The target is a DUF192 domain-containing protein from a Candidatus Woesearchaeota archaeon. Its site combines strands and neighboring loops, and the binder is an antibody Fv. All structures and binding outcomes here are computed predictions, and none comes from an assay.

Target sequence: MIKNTTKKTVIAGECKKRRNILSKTFGLMLKNNITPLLFVFRREKIIPIHTLLVKKPIDLMYLDRQMKVVDIKKGLLPYRFYTPKARAMYVLELPAGYISKSRTSVGDLVNFK

Starting Fv: VH: QVQLVQSGAEVKKPGSSVKVSCKASGGSLSNSVISWVRQAPGQGLEWMGWILPMFDTANYAQKFQGRVIITADESSNTAYMELNSLKSEDTAVYYCAKVPLRQISDGTLTVDYGEEIWGQGTMVTVSS VL: DIVLTQTPLSLPVSLGDQASISCRSSQSLLHSSGDTYLHWYLQKPGQSPKLLIYKVSNRASGVPDRFSGSGSGTDFTLKISRVEAEDLGVYFCSQLSPGFRLTFGAGTKLELK

In silico complex, binder last:
């Protein structure tokens, strides 16, 4: 379960974790059913992404080492390339609308067990 | 005036491999999608795969999965397509095509479809 | 895989004629973004393909305005208002499906009567 502790909301119930992501390569391969995914990097860095393999719009949330939201991209369309505004250690990929539904903003604190 | 220049024609025996190069001039491969397409004599166009050089990420058409390797070398501004276990039906002209990325108003990059360019093609003949 | 069916396969014309080429897809090409990634190419004898129209109706750079594209869903049309000698060759439609996967129609040969 992933919670926004600043707003006291739930961001996502079930979430799959991906660890030890290669520093240079980042791509999302999604099927028809979008499952929340948490990508865990070993150090803070700028983490570009592409959506060439994505079928539906997604939300992206970037978190620093302290689990603070440092950048958000809502409704990112397929066939796009996005570079976050800040260094992050975690990337949370969500179905579109999840950031708005949880009222999550840059600066909020996030907890995942 | 971005151009793609491909390596020269090759004659190969069945069971061997070929590696075709595609060098870009007047523009960088790093902010582009590079696709490989082939055309057998008298036939239509067949997509083989693409690469995102910036991400070092390739994706292949199902029929070529396991036989094709697409790579890019940013330092030489060159993309490569290697096709293994060649058969006579692999006789074709092999093209690379490049489409650049462009920044849009929401701060993301998108594919700039109107600026797509093609290499001159490389004839690969597979015969005994 | 999405199949593109072009008709006719051969289109004999006189110079100055209007020409119309159809491309029909096996399923809707409307993308979740609201875009349709249906493109048209011309391949002249001995040359590589050249992009004419992208995303249904947008002319590529340097393409004369006598070329126009239209359609939606599964049915698409390329029109040439006045055929010139330089327009002769094989026309292909193509599409980009989810996963940035390309398929091509079989081609339509535009040739003199």
């Amino acid at each position: 379960m992933i919670k926004n502790t600043t707003k006291k909301t739930v961001i996502a119930g079930e979430c799959k974790k991906r660890r030890n992501i290669l520093s240079k390569t980042f791509g999302l391969m999604l099927k028809n059913n979008i499952t929340p995914l948490l990508f865990v990097f070993r150090r803070e860095k700028i983490i570009p992404i592409h959506t060439l393999l994505v079928k539906k719009p997604i939300d992206l949330m970037y978190l620093d080492r302290q689990m603070k939201v440092v950048d958000i991209k809502k409704g990112l369309l397929p066939y796009r390339f996005y570079t976050p505004k800040a260094r992050a250690m975690y990337v949370l990929e969500l179905p579109a609308g999840y950031i708005s539904k949880s009222r999550t903003s840059v600066g909020d604190l996030v907890n995942f067990k | 005036q971005v151009q793609l220049v491909q390596s020269g024609a090759e004659v190969k025996k069945p069971g061997s491999s070929v590696k075709v190069s595609c060098k870009a001039s007047g523009g960088s491969l790093s902010n582009s999608v590079i696709s490989w397409v082939r055309q057998a004599p008298g036939q239509g166009l067949e997509w083989m795969g693409w690469i995102l050089p910036m991400f070092d990420t390739a994706n292949y058409a199902q029929k070529f999965q396991g036989r094709v390797i697409i790579t890019a070398d940013e330092s030489s501004n060159t993309a490569y397509m290697e096709l293994n276990s060649l058969k006579s039906e692999d006789t074709a002209v092999y093209y690379c095509a490049k489409v650049p990325l462009r920044q849009i108003s929401d701060g993301t990059l998108t594919v700039d479809y109107g600026e797509e360019i093609w290499g001159q093609g490389t004839m690969v003949t597979v015969s005994s | 895989d999405i199949v593109l069916t072009q008709t006719p396969l051969s289109l004999p014309v006189s110079l100055g004629d209007q020409a119309s080429i159809s491309c029909r897809s096996s399923q809707s090409l409307l993308h979740s973004s609201g875009d349709t990634y249906l493109h048209w190419y011309l391949q002249k004898p001995g040359q590589s393909p050249k992009l004419l129209i992208y995303k249904v109706s947008n002319r590529a750079s340097g393409v004369p305005d006598r070329f126009s594209g239209s359609g939606s869903g599964t049915d698409f049309t390329l029109k040439i208002s006045r055929v010139e000698a330089e327009d002769l060759g094989v026309y292909f439609c193509s599409q980009l499906s989810p996963g940035f996967r390309l398929t091509f129609g079989a081609g339509t040969k535009l040739e003199l009567k």

Numbering runs sequentially along each chain. Binder residues are marked VH or VL, and unmarked residues belong to the target. At the start, CDR-H2 covers P48, I49, H50, L52 and L53, CDR-H3 runs along R80, F81 and Y82, and the VL loops gather around Y79 and K55. Each design is compared with its parent, the best design up to that point.

The first replacement is VL G99->T in CDR-L3, where glycine only grazes L52, L53 and Y79. With it in place, predicted binding is weaker than for the parent. Threonine rests against L53, and VH T110 gains a hydrogen bond to the Y79 backbone. These gains do not explain the decline, though the loop may need glycine's flexibility. Glycine stays.

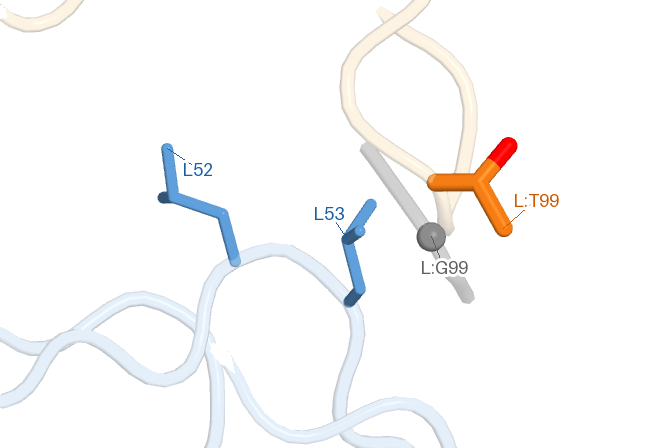
VL G99->T beside target L52 and L53, with the old side chain gray, the new one orange and target residues blue. These views use one predicted model apiece and draw its polar contacts as dashes; only those that persist from model to model count as bonds in the text.

Next is VL S97->N, at a CDR-L3 serine whose backbone hydrogen-bonds to Y79. Modelled binding improves over the parent, and the replacement is carried forward. Asparagine itself hardly meets Y79, but VL L96 now packs against that tyrosine, and the backbones of VL L96 and VL G99 hydrogen-bond to it. VL F100 loses its backbone bond to L52. The benefit probably comes from the loop resettling around Y79.

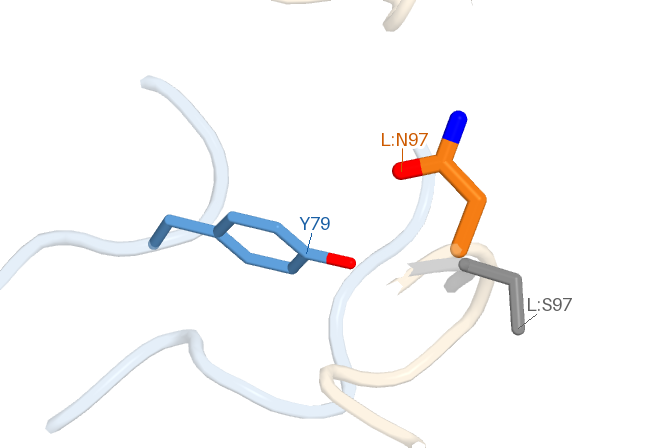
VL S97->N with target Y79.

VL F100->L changes the CDR-L3 ring that lies against L52 and Y79, at a position whose backbone also bonds to Y79. Here predicted binding gets far worse, so phenylalanine remains. Leucine finds no lasting contact, VL H31 leaves P78, and VL G99 loses its bond to Y79, although VH F55 picks up T25. The broad, flat ring seems to bridge L52 and Y79 in a way that leucine cannot.

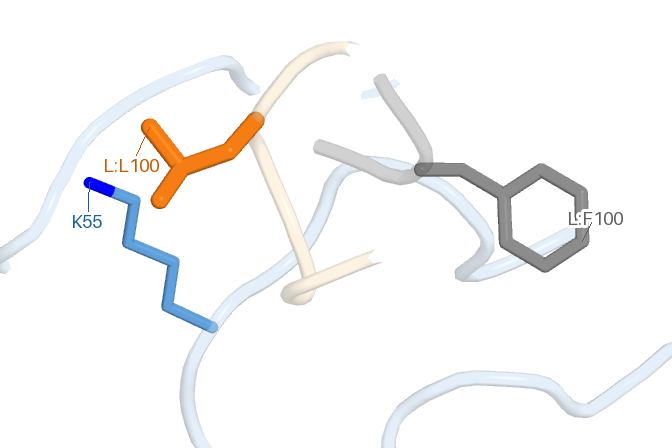
VL F100->L near target K55, with the old binder laid onto the new pose.

The next design pairs VH T108->E in CDR-H3 with VL L96->V in CDR-L3. The threonine sits against R80 and Y82, while the leucine touches Y79 and bonds to it through its backbone. With both adopted, the target is expected to be held more tightly, and this becomes the parent.

Glutamate forms salt bridges with K73 and R80 and leans on L76, while valine keeps the Y79 contacts. VH G107 gains a backbone bond with T83, and VH T110 bonds to R80 and the Y79 backbone. Backbone bonds from VH D106 to K73, and from VL G99 and VL F100 to Y79, disappear. Reaching K73 and L76 plausibly helps, but neither replacement is tested alone.

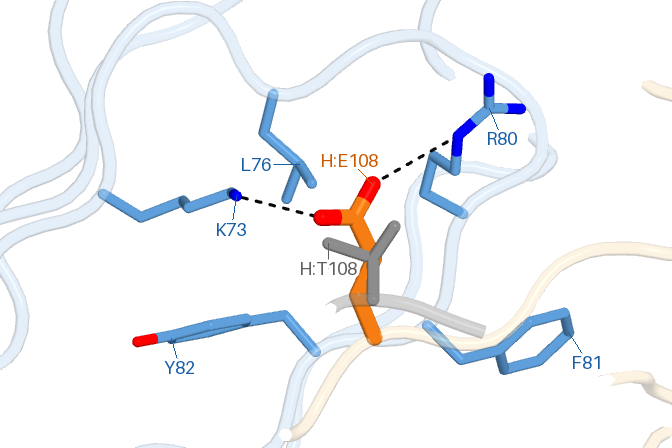
VH T108->E among target K73, L76, R80, F81 and Y82.

VL N97->L replaces an asparagine whose backbone, in this parent, hydrogen-bonds to Y79. As a result, computed affinity holds, and asparagine is retained. Leucine only brushes Y79. Since a nonpolar side chain of similar size does as well, the earlier gain probably does not depend on the amide.

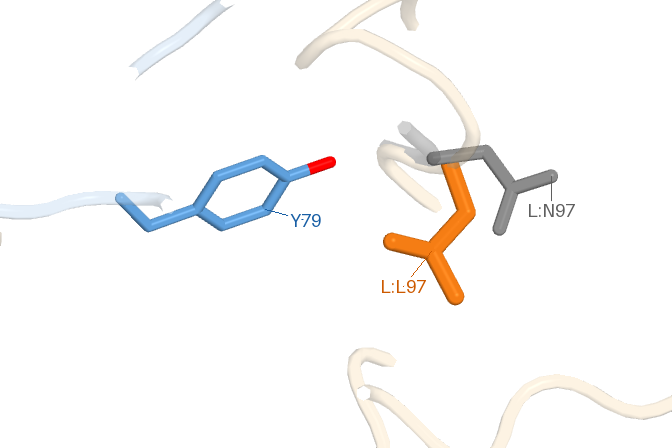
VL N97->L with target Y79.

VH F55->Y comes together with VL Y37->H. The CDR-H2 phenylalanine covers P48, I49, H50 and F81, and the CDR-L1 tyrosine meets Y79. In this variant, predicted binding is about as strong as in the parent, and neither replacement is kept. The new tyrosine adds F26, G27 and a hydrogen bond to the I49 backbone, histidine still meets Y79, and VL G99 gains a backbone bond with L52. Both positions may accept a related ring, though opposing effects could be cancelling.

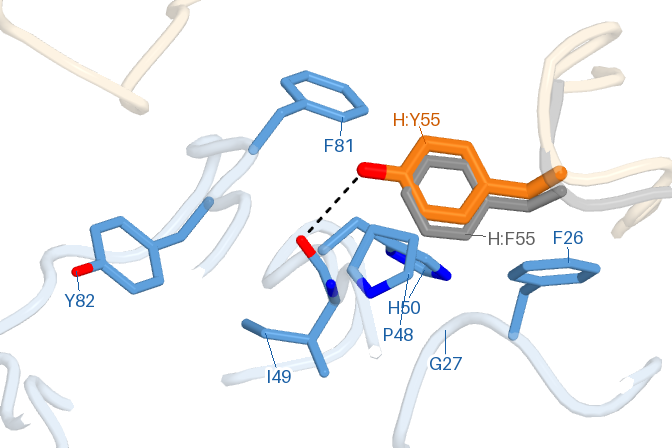
VH F55->Y with target F26, G27, P48, I49, H50, F81 and Y82.

VH E108->M exchanges the glutamate that pairs with K73 and R80 and touches L76. With methionine in place, modelled binding is stronger than for the parent, and it is carried forward. It lies against K73, L76, R80 and Y82, while VL S32 gains contact with P57. Lysine and arginine have long hydrocarbon stems, so this charged-looking patch can suit a flexible nonpolar side chain, which likely also costs less to strip of water.

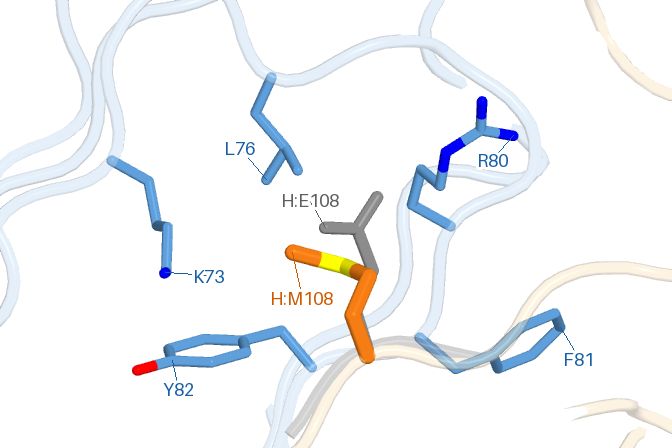
VH E108->M among target K73, L76, R80, F81 and Y82.

VL G99->W and VL F100->I alter neighbors in CDR-L3. The glycine skims L52 through K55 and Y79, and the phenylalanine rests on L52 and Y79. Predicted binding deteriorates sharply versus the parent, and the pair is dropped. Isoleucine settles on L53, which tryptophan scarcely reaches. VL V96 loses its bond to Y79, and VL S32 leaves P57. Crowding and loss of the phenyl ring could both contribute.

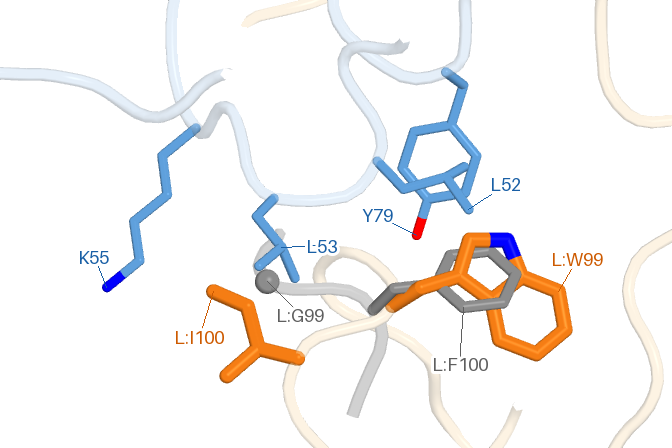
VL G99->W and VL F100->I with target L52, L53, K55 and Y79, the old binder laid onto the new pose.

When it comes to VH D56->S, at a CDR-H2 aspartate with no persistent target contact, computed binding stays where it was. Serine makes none either, suggesting that this charge matters little. The parent is unchanged.

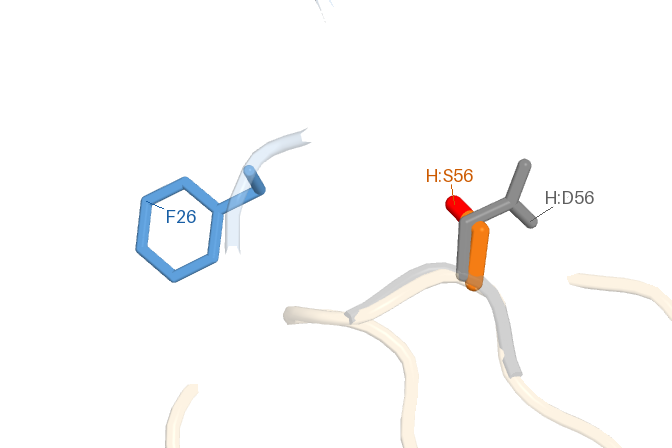
VH D56->S near target F26.

VH L101->R replaces a CDR-H3 leucine that leans on F81. Should it be adopted, the target is predicted to be held about equally tightly. Arginine also leans on F81, presumably using its aliphatic stem as leucine's stand-in. Leucine is kept.

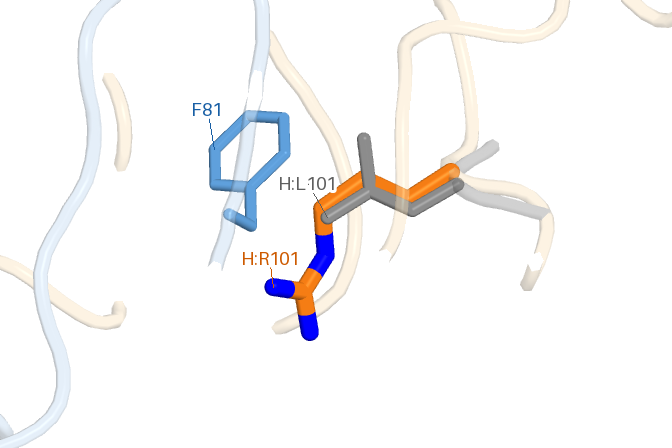
VH L101->R with target F81.

VH G107->N adds a side chain where CDR-H3 pairs backbone to backbone with T83. Modelled affinity holds as a result, and glycine stays. Asparagine preserves the pairing, touches Y82 and offers its own hydrogen bond to the T83 backbone. That bond may simply replace one made with water.

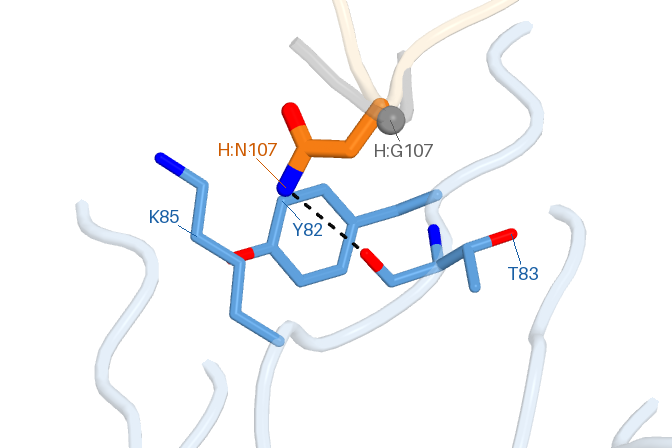
VH G107->N with target Y82, T83 and K85.

VH M108->Y changes the methionine lying across K73, L76, R80 and Y82. In this variant, predicted binding is far weaker than in the parent, so methionine remains. Tyrosine touches the same residues, but VH D106 loses a salt bridge with K85 and VL S32 loses P57. The bulky, rigid ring may fit only by shifting the binder.

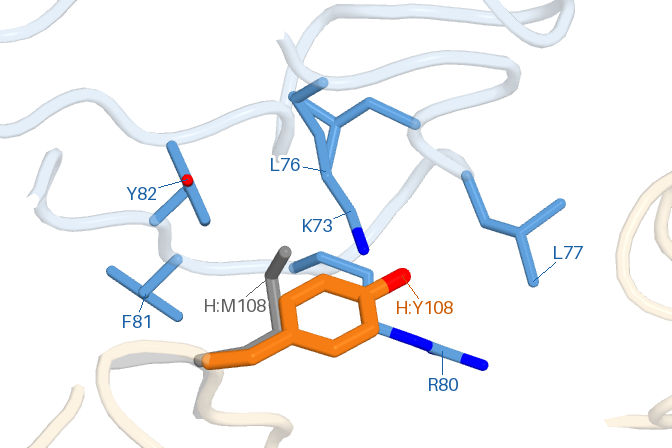
VH M108->Y among target K73, L76, L77, R80, F81 and Y82.

VH L52->S shortens a CDR-H2 leucine that contacts the target's H50, L52 and F81. With serine in place, computed binding is about the same as for the parent, which is retained. Serine hardly reaches F81, but VH V33 now meets that ring and may compensate.

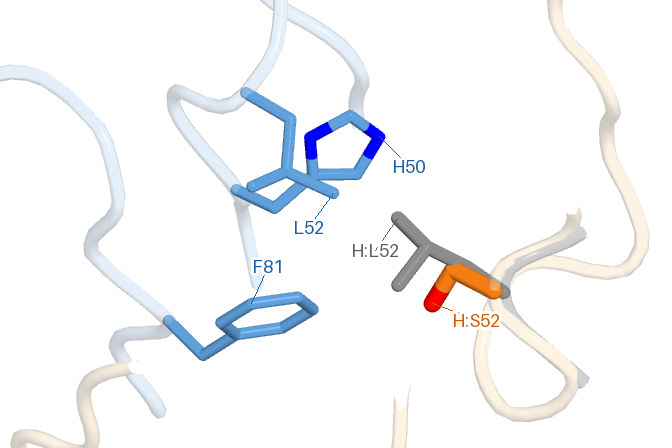
VH L52->S with target H50, L52 and F81.

Another design combines VH F55->P and VH L109->P. In the parent, the phenylalanine covers G27, L28, P48, I49, H50 and F81, and the CDR-H3 leucine pairs its backbone with that of F81. Predicted binding deteriorates greatly, and both replacements are discarded. The binder cannot be placed reliably, so its new contacts are unknown. Proline lacks a backbone NH and restricts loop shape, so disrupted pairing and the missing ring are both plausible causes.

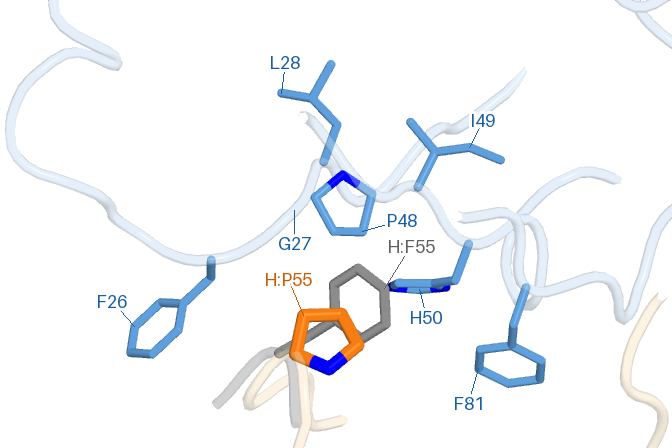
VH F55->P with target F26, G27, L28, P48, I49, H50 and F81, the variant laid onto the earlier design's pose.

As for VH V111->D, at a CDR-H3 valine that lightly touches Y79 and F81, modelled binding gets much worse. Aspartate makes no stable contact, and VH F55 loses G27. These small changes hardly account for the drop. A charge beside aromatic surfaces may be costly to bury, or valine may support the loop's shape. Valine stays.

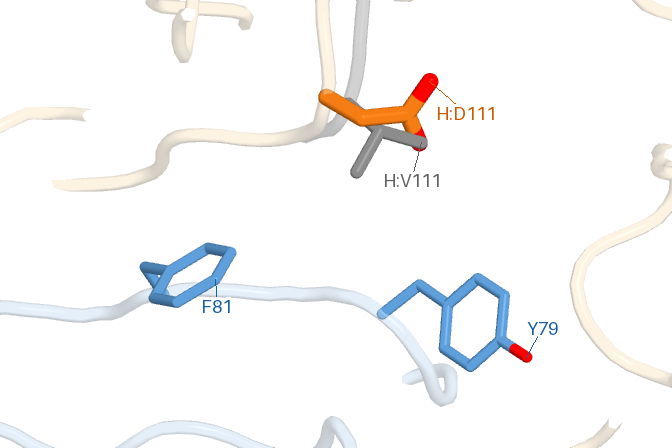
VH V111->D near target Y79 and F81.

VL G99->M and VL F100->M change the glycine skimming L52 through K55 and Y79, and the ring resting on L52 and Y79. If both are adopted, the target is expected to be held more weakly, so neither is. VL M99 meets L53 and K55, and VL M100 keeps L52 and Y79, but VL H31 loses Y79 and VL S32 loses P57. The altered CDR-L3 may draw CDR-L1 away from the target.

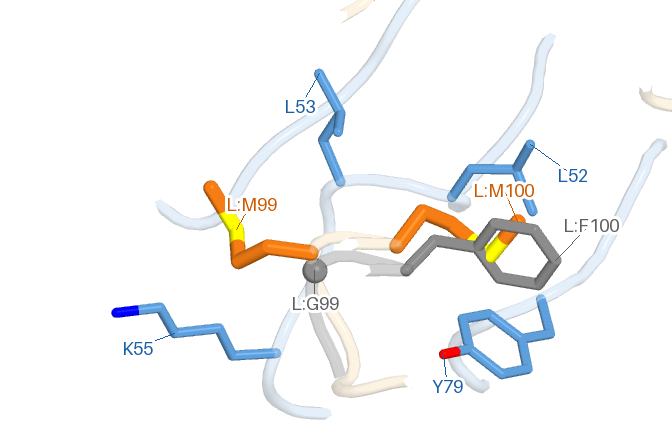
VL G99->M and VL F100->M with target L52, L53, K55 and Y79.

VH D106->S replaces the CDR-H3 aspartate that forms a salt bridge with K85. Predicted affinity holds, and the parent stands. Serine only grazes Y82 and K85, and VH F55 loses contact with F81. The salt bridge appears to contribute little, as is common near solvent.

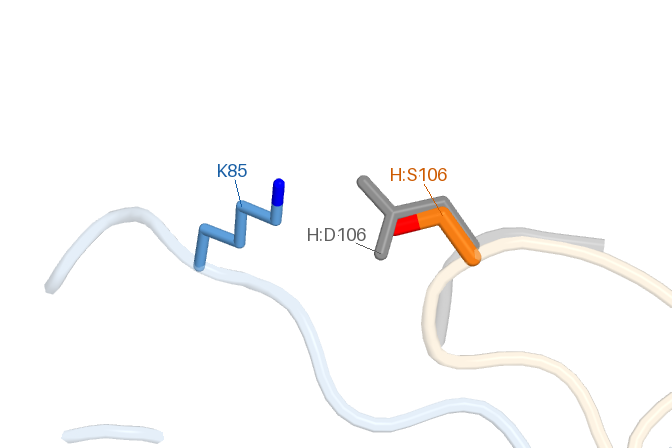
VH D106->S with target K85.

The best design overall carries VH T108->M, VL L96->V and VL S97->N. It is predicted to bind far better than the starting Fv, and its interface is modelled with confidence.

Final Fv: VH: QVQLVQSGAEVKKPGSSVKVSCKASGGSLSNSVISWVRQAPGQGLEWMGWILPMFDTANYAQKFQGRVIITADESSNTAYMELNSLKSEDTAVYYCAKVPLRQISDGMLTVDYGEEIWGQGTMVTVSS VL: DIVLTQTPLSLPVSLGDQASISCRSSQSLLHSSGDTYLHWYLQKPGQSPKLLIYKVSNRASGVPDRFSGSGSGTDFTLKISRVEAEDLGVYFCSQVNPGFRLTFGAGTKLELK

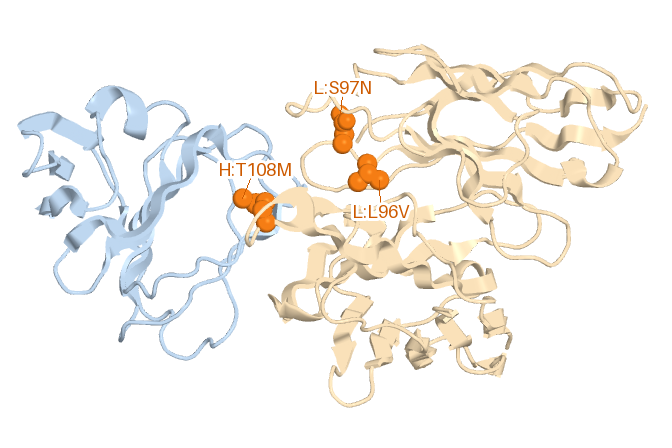
The whole final complex, with the target pale blue, the binder pale orange and side chains that differ from the start as orange spheres.

The predictions favor a flexible, nonpolar side chain at VH 108, spanning K73, L76, R80 and Y82. Methionine does better there than glutamate and far better than tyrosine. On either side, VH G107 and VH L109 pair their backbones with T83 and F81, while an aromatic ring at VH 55 covers the patch from P48 to H50. In VL, the favored arrangement surrounds Y79, with phenylalanine at VL 100, glycine at VL 99, asparagine or leucine at VL 97, and a backbone hydrogen bond from VL 96.

The predictions argue against aspartate at VH 111, the proline pair at VH 55 and VH 109, added bulk at VL 99 and loss of the ring at VL 100. VH positions 52, 56, 101, 106 and 107 each tolerate the replacement tried, so they appear to offer room for variation. Extra polar contacts alone do not reliably improve predicted binding, and the fit of the loops around Y79 through Y82 seems to matter more.